The target was a protein containing an RNA polymerase sigma-70 region 2 domain, and the sequence used may represent only one domain of it. The site was a helical surface on which exposed hydrophobic side chains lay beside several acidic ones.

Target sequence: MPDPALTQRFETLWRMESPVLIARLARLLGGDVGRAEELAQDTWLAALERWPEQGIPDNPGAWLMTTARNRAIDVLRQHQRVAQQHAQRWKMTWVTICCG

The binder was a nanobody, numbered here sequentially rather than by an antibody scheme.

Starting design: QVQLQESGGGLVQAGGSLRLSCAASGNFFSILTVGWYRQAPGKEREFVASIDSDGDTDYADSVKGRFTISRDNAKNTVYLQMNSLKPEDTAVYYCAVSLTERLIRRGKARYWGQGTQVTVSS

Structure prediction before any mutation:
Amino acid sequence: MPDPALTQRFETLWRMESPVLIARLARLLGGDVGRAEELAQDTWLAALERWPEQGIPDNPGAWLMTTARNRAIDVLRQHQRVAQQHAQRWKMTWVTICCG
Amino acid sequence: QVQLQESGGGLVQAGGSLRLSCAASGNFFSILTVGWYRQAPGKEREFVASIDSDGDTDYADSVKGRFTISRDNAKNTVYLQMNSLKPEDTAVYYCAVSLTERLIRRGKARYWGQGTQVTVSS
């Protein structure tokens, strides 16, 4: 059974951190706010799995941003590997795959 | 990692009632948003209802006044009470969990159940 105080702390942290995280991710993703929100969701759910066991980081916002950025980069690298032959507009192809 | 299991579906006469349940595994269910979707044969999946961590609810216009969503965080369960059922409500009903209601409304929930069949005969 999760500690009610810990649960409330997570909820408060998310309310405080999510607007800045989503704005920064949207900029990284070329203005795609929808994809930024999905990435923020995945990142926060990872935090909910890890933080009860490992402790909340000293700087939770930095942890969230680094984790989300690394996940975004890994997704971009995987799509670039698929599209490596004869240049298509990699950024346009990437946006299409990520949004579709 | 959240796993979802719907139950409570079945066959019911028009005008009748059913109560669907969505049981979730995992911690921190109480801070997540839960929604119900439905999909009739040959149609796109559509939003039915959602309830956020504060207990605030939202409903599709087609079910408002007839369906009620509620949650029991002690049991990690969300309920959909469906009253005054119509043949048009016949569909597979899916439970979904996401971080926010906006993601639920966009159909971008992170975790989905397998669905439970609801059939309303005239």

All structures and binding outcomes below were predicted by computation, not measured. At the start, the binder's CDR1 rested against target F10 and L48, and its CDR2 approached target E11. CDR3 covered target Q41 and extended arginines toward target E37, E38 and D42. Each round made one or more swaps in the running best and was compared with it.

The bottom line on the first round, V97I/R102L/R110S in CDR3, was far poorer predicted binding. Binder R102 and R110 had formed salt bridges with target E37 and D42, whereas V97 had only grazed target Q41. No reliable pose emerged, so the loss of charge pairing was a plausible but unconfirmed cause.

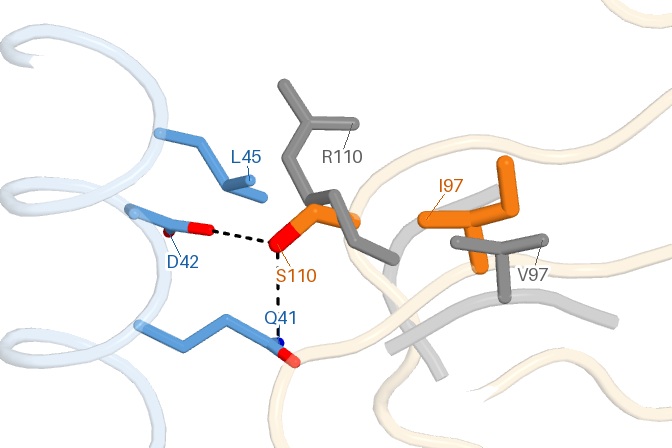
R110S and V97I beside target Q41, D42 and L45, with old side chains gray, new ones orange and target residues blue. The close-ups each come from a single predicted structure, whose polar contacts are dashed; the text goes by what most predictions agree on, which may be fewer bonds.

S98N, also in CDR3, made a far worse binder in prediction. The serine had scarcely reached target Q41, and the variant could not be placed with confidence. Contacts did not explain the drop, although the position may have lacked room for a larger side chain.

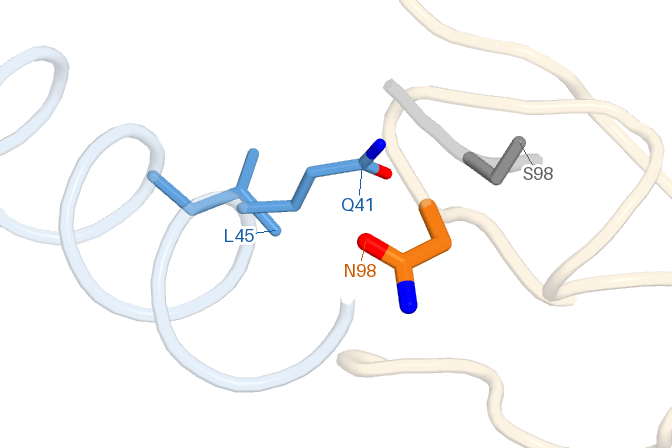
S98N near target Q41 and L45.

With F28V/I31M/V97Q, the binder was expected to grip the target less well. In CDR1, F28 had lain against target P2, T7, F10, L48 and P52, and I31 against target E11 and L48. Valine may have covered this largely nonpolar patch poorly, but the pose was uncertain and the three swaps could not be separated.

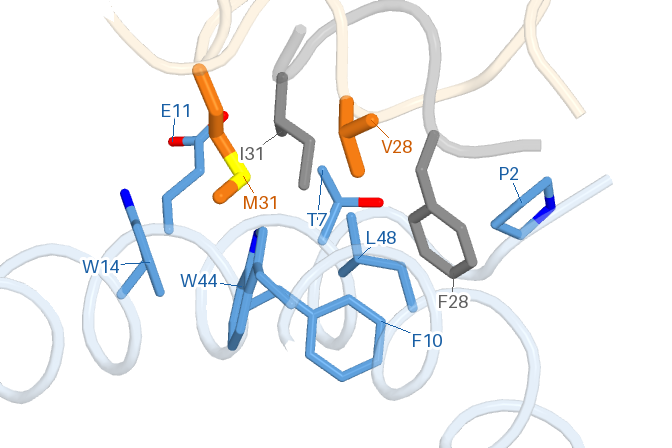
F28V and I31M among target F10, E11, L48 and their neighbors.

The next round concerned V97S/R102K/K108G, and modelled binding worsened. Binder K108 had leaned on target E38 while its backbone hydrogen-bonded to target Q41. Lysine preserved the charge at 102, but its shorter reach or the flexibility of glycine may have unsettled CDR3; no dependable pose was available to tell.

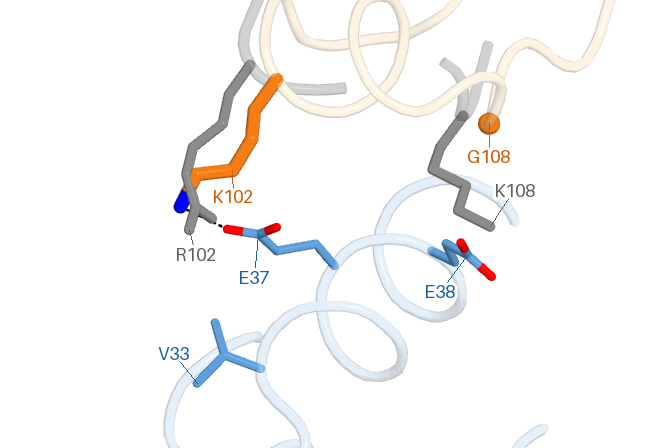
K108G and R102K near target V33, E37 and E38.

When S53N/S98A was tried, binding rose, per the model, and the variant became the running best. In CDR2, N53 kept the hydrogen bond to target E11, A98 still only brushed target Q41, and binder L32 gained contact with target L45. Neither swap could be credited alone.

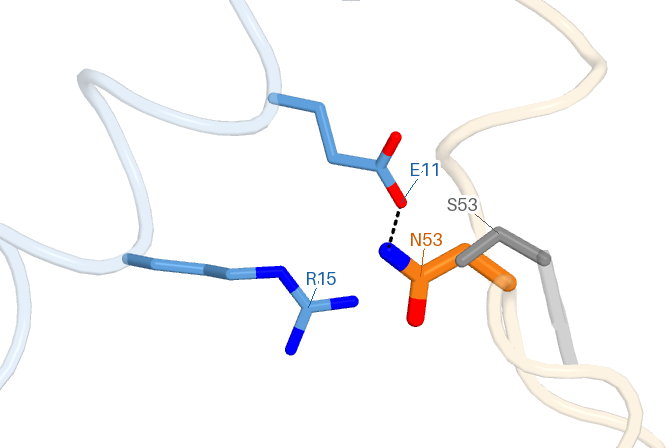
S53N beside target E11 and R15.

For A98V, predicted binding was far lower. Valine made no more contact with target Q41 than alanine had, while binder L32, D54 and L99 lost their respective contacts with target L45, R15 and W14. Together with S98N, this suggested that position 98 had to be small for the loops to seat well.

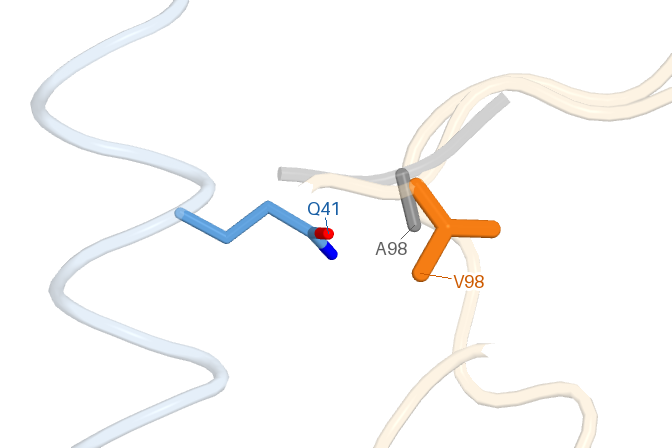
A98V near target Q41.

The verdict on L103H/K108H/A109N was much poorer computed binding, with no trustworthy pose. Binder L103 had spanned target E37, E38 and Q41, and K108 had touched E38. Histidine, polar and mostly neutral, probably replaced neither the hydrophobic surface of leucine nor the charge of lysine.

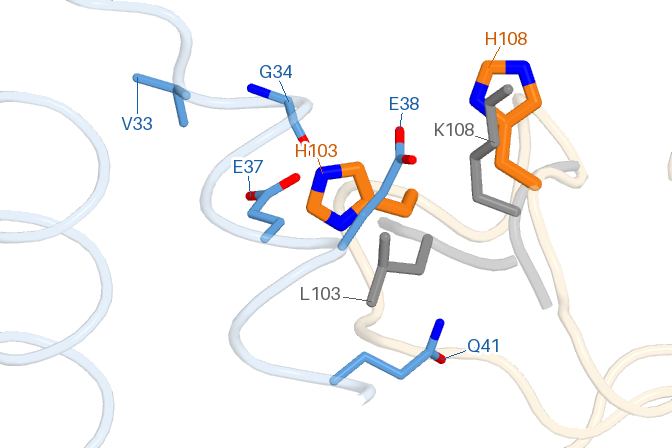
L103H and K108H, laid onto the earlier design's pose, near target E37, E38 and Q41.

F28T/I31F/A98W gave a far worse predicted binder, whose placement was unresolved. It altered both CDR1 residues that had covered target L48 and put tryptophan at 98. Crowding there would fit the earlier rounds, though the CDR1 swaps may have contributed.

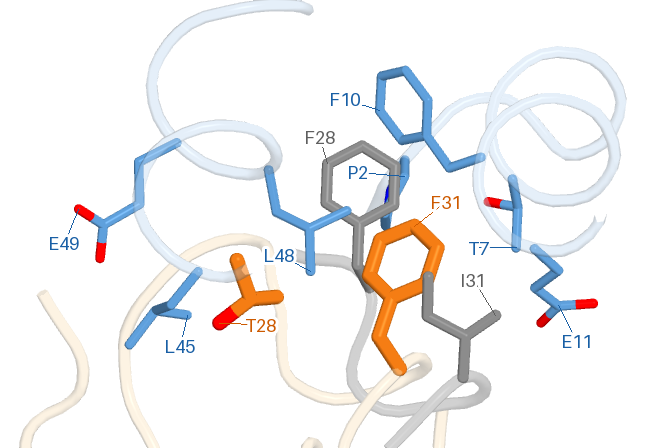
I31F and F28T among target F10, E11, L48 and nearby residues.

With N53R/L99Y/K108Y, the modelled grip weakened. The local contacts looked reasonable: R53 formed a salt bridge with target E11, Y99 retained the leucine's contacts, and Y108 hydrogen-bonded to target D42. However, binder D54 lost its salt bridge to target R15, L32 left target L45, and R110 approached the like-charged target R71, which may have outweighed the gains.

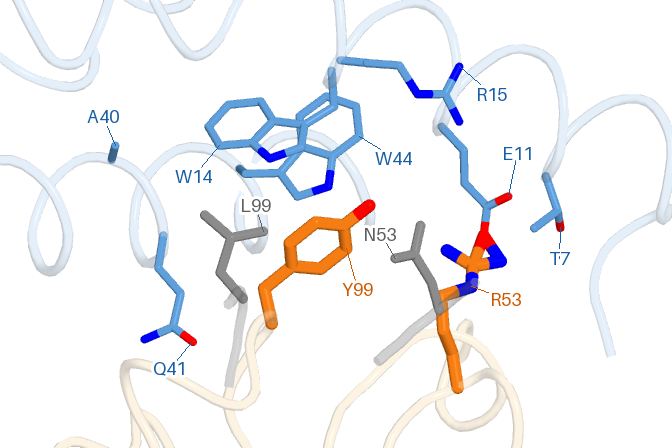
L99Y and N53R near target E11, W14, R15, Q41 and W44.

In the case of N27K/F28G, predicted binding worsened. Binder residue 27 moved from target P2 to P52, and glycine kept only a glancing contact with target L48 where the ring had packed broadly. The bond from N53 to target E11 also disappeared. CDR1 had probably lost a hydrophobic anchor.

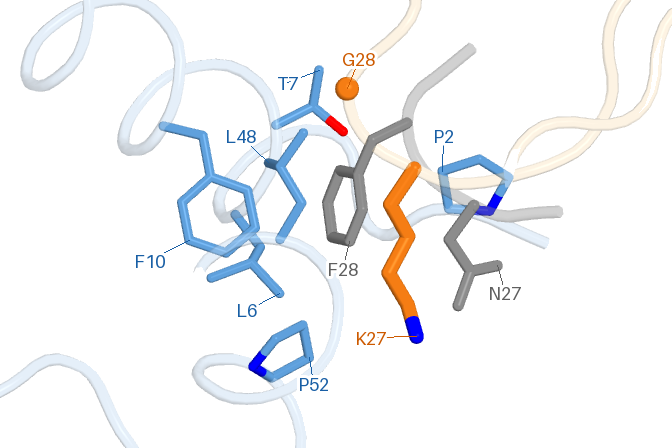
F28G and N27K near target P2, F10, L48 and P52.

L32A was tried next, and binding dropped, per the model. The shortened CDR1 side chain no longer reached target L45, F28 lost target P52, and N53 lost its bond to target E11. The leucine therefore seemed to help position its neighbors.

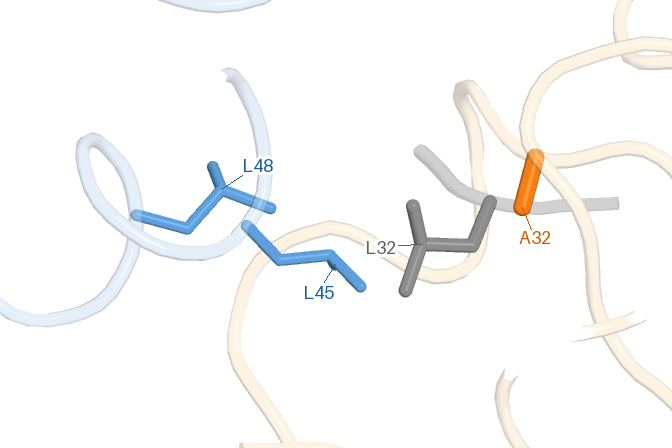
L32A beside target L45 and L48.

For S30Y/R106M/Y111F, computed binding was lower. Binder Y30 gained a hydrogen bond to target T7, and F111 stayed on target L45. Methionine, however, gave up the arginine's salt bridges to target E37 and E38 and its bond to the backbone of G34, the likeliest cost on so acidic a surface.

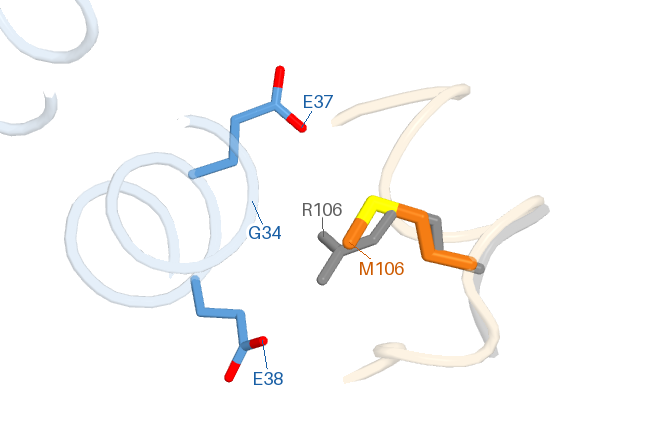
R106M near target G34, E37 and E38.

The bottom line on T100F was improved predicted binding, and the swap was carried forward. The CDR3 threonine had made no lasting contact, whereas phenylalanine settled against target W14, S18, I22, A40 and Q41. Binder L99 exchanged target W14 for L45, which L32 released, and N53 met W14. Burying a ring in this mostly hydrophobic patch probably explained the gain.

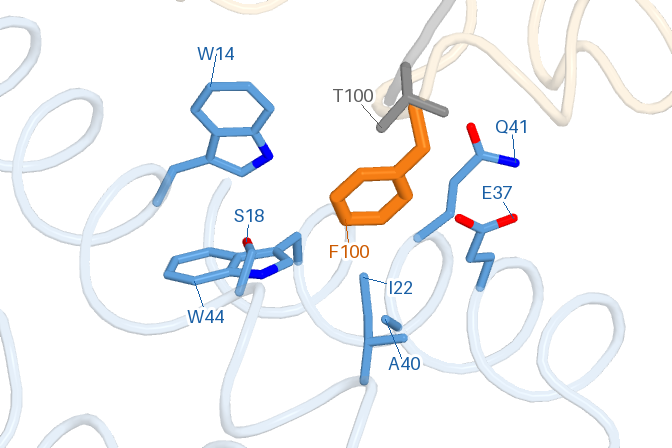
T100F among target W14, S18, I22, A40 and Q41.

I104F brought essentially no change in predicted binding and was not kept. Neither side chain at this CDR3 position held any steady contact with the target, so the ring presumably had nothing to bury against.

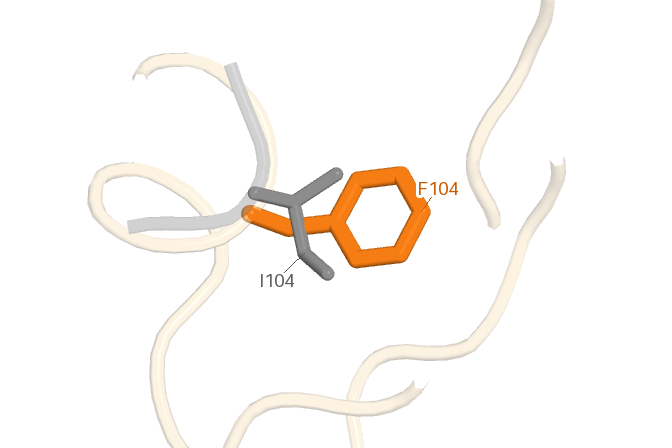
I104F, with no target residue close enough to be drawn.

With D54S/L99S/L103F, the binder was predicted to grip far less well. S54 lost the salt bridge to target R15, and S99 kept its backbone bond to target Q41 but no longer covered W44 and L45. F103 touched the same residues as the leucine had, so the other two swaps seemed likelier causes, although binder R106 also lost its hold on target G34.

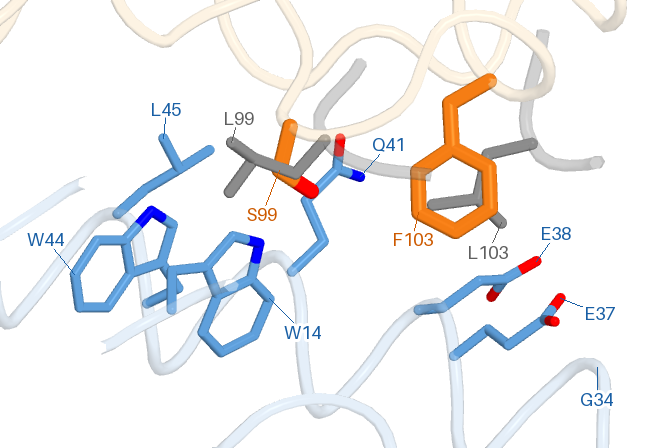
L99S and L103F near target E37, E38, Q41, W44 and L45.

The following round concerned F28I/K108R/A109P; modelled binding improved, and this became the running best. Binder I28 still covered target F10 and L48, while R108 formed a salt bridge with target E38 and R106 switched from E38 to E37. P109 made no steady contact but may have stiffened CDR3. The share due to each swap remained unknown.

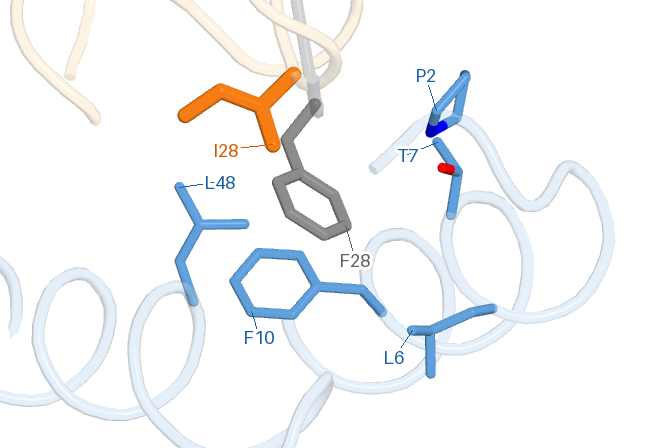
F28I near target P2, L6, T7, F10 and L48.

When S30H/R110W was tried, binding held about steady, per the model, and the running best stayed. H30 hydrogen-bonded to target E11 as the serine had. W110 kept target L45 but lost Q41 and the salt bridge to D42, perhaps offset by new packing of binder L99 on target W14 and F100 on target W44.

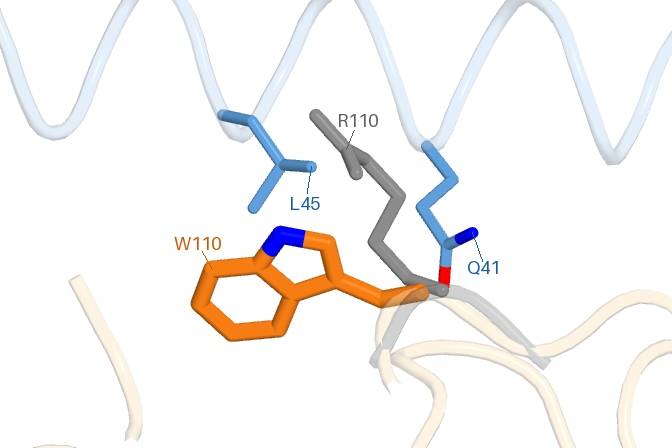
R110W beside target Q41 and L45, with the old binder laid onto the new pose.

The best design overall carried F28I/S53N/S98A/T100F/K108R/A109P. It was predicted to bind far better than the start, and its interface was modelled with confidence.

Final design: QVQLQESGGGLVQAGGSLRLSCAASGNIFSILTVGWYRQAPGKEREFVASIDNDGDTDYADSVKGRFTISRDNAKNTVYLQMNSLKPEDTAVYYCAVALFERLIRRGRPRYWGQGTQVTVSS

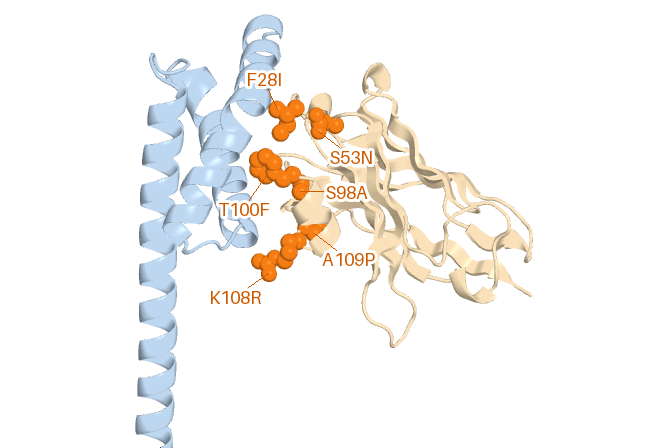
The whole final complex, with the target pale blue, the binder pale orange and side chains that differ from the start as orange spheres.

Taken together, the predictions favored a hydrophobic center bordered by complementary charges. In the center, an aromatic ring at binder position 100 covered target W14 and I22, and leucines at 99 and 103 flanked target Q41. Sizeable nonpolar side chains at 28 and 31 covered the region around target F10. At the border, binder arginines at 102, 106 and 108 paired with target E37 and E38, D54 paired with target R15, and a polar residue at 30 bonded to target E11. Binder R110 paired with target D42, although tryptophan was tolerated there alongside S30H. The predictions disfavored anything larger than alanine or serine at 98 and the trimming of L32, along with combinations that stripped the hydrophobic side chain from 28 or 99 or removed positive charge facing target E37 and E38.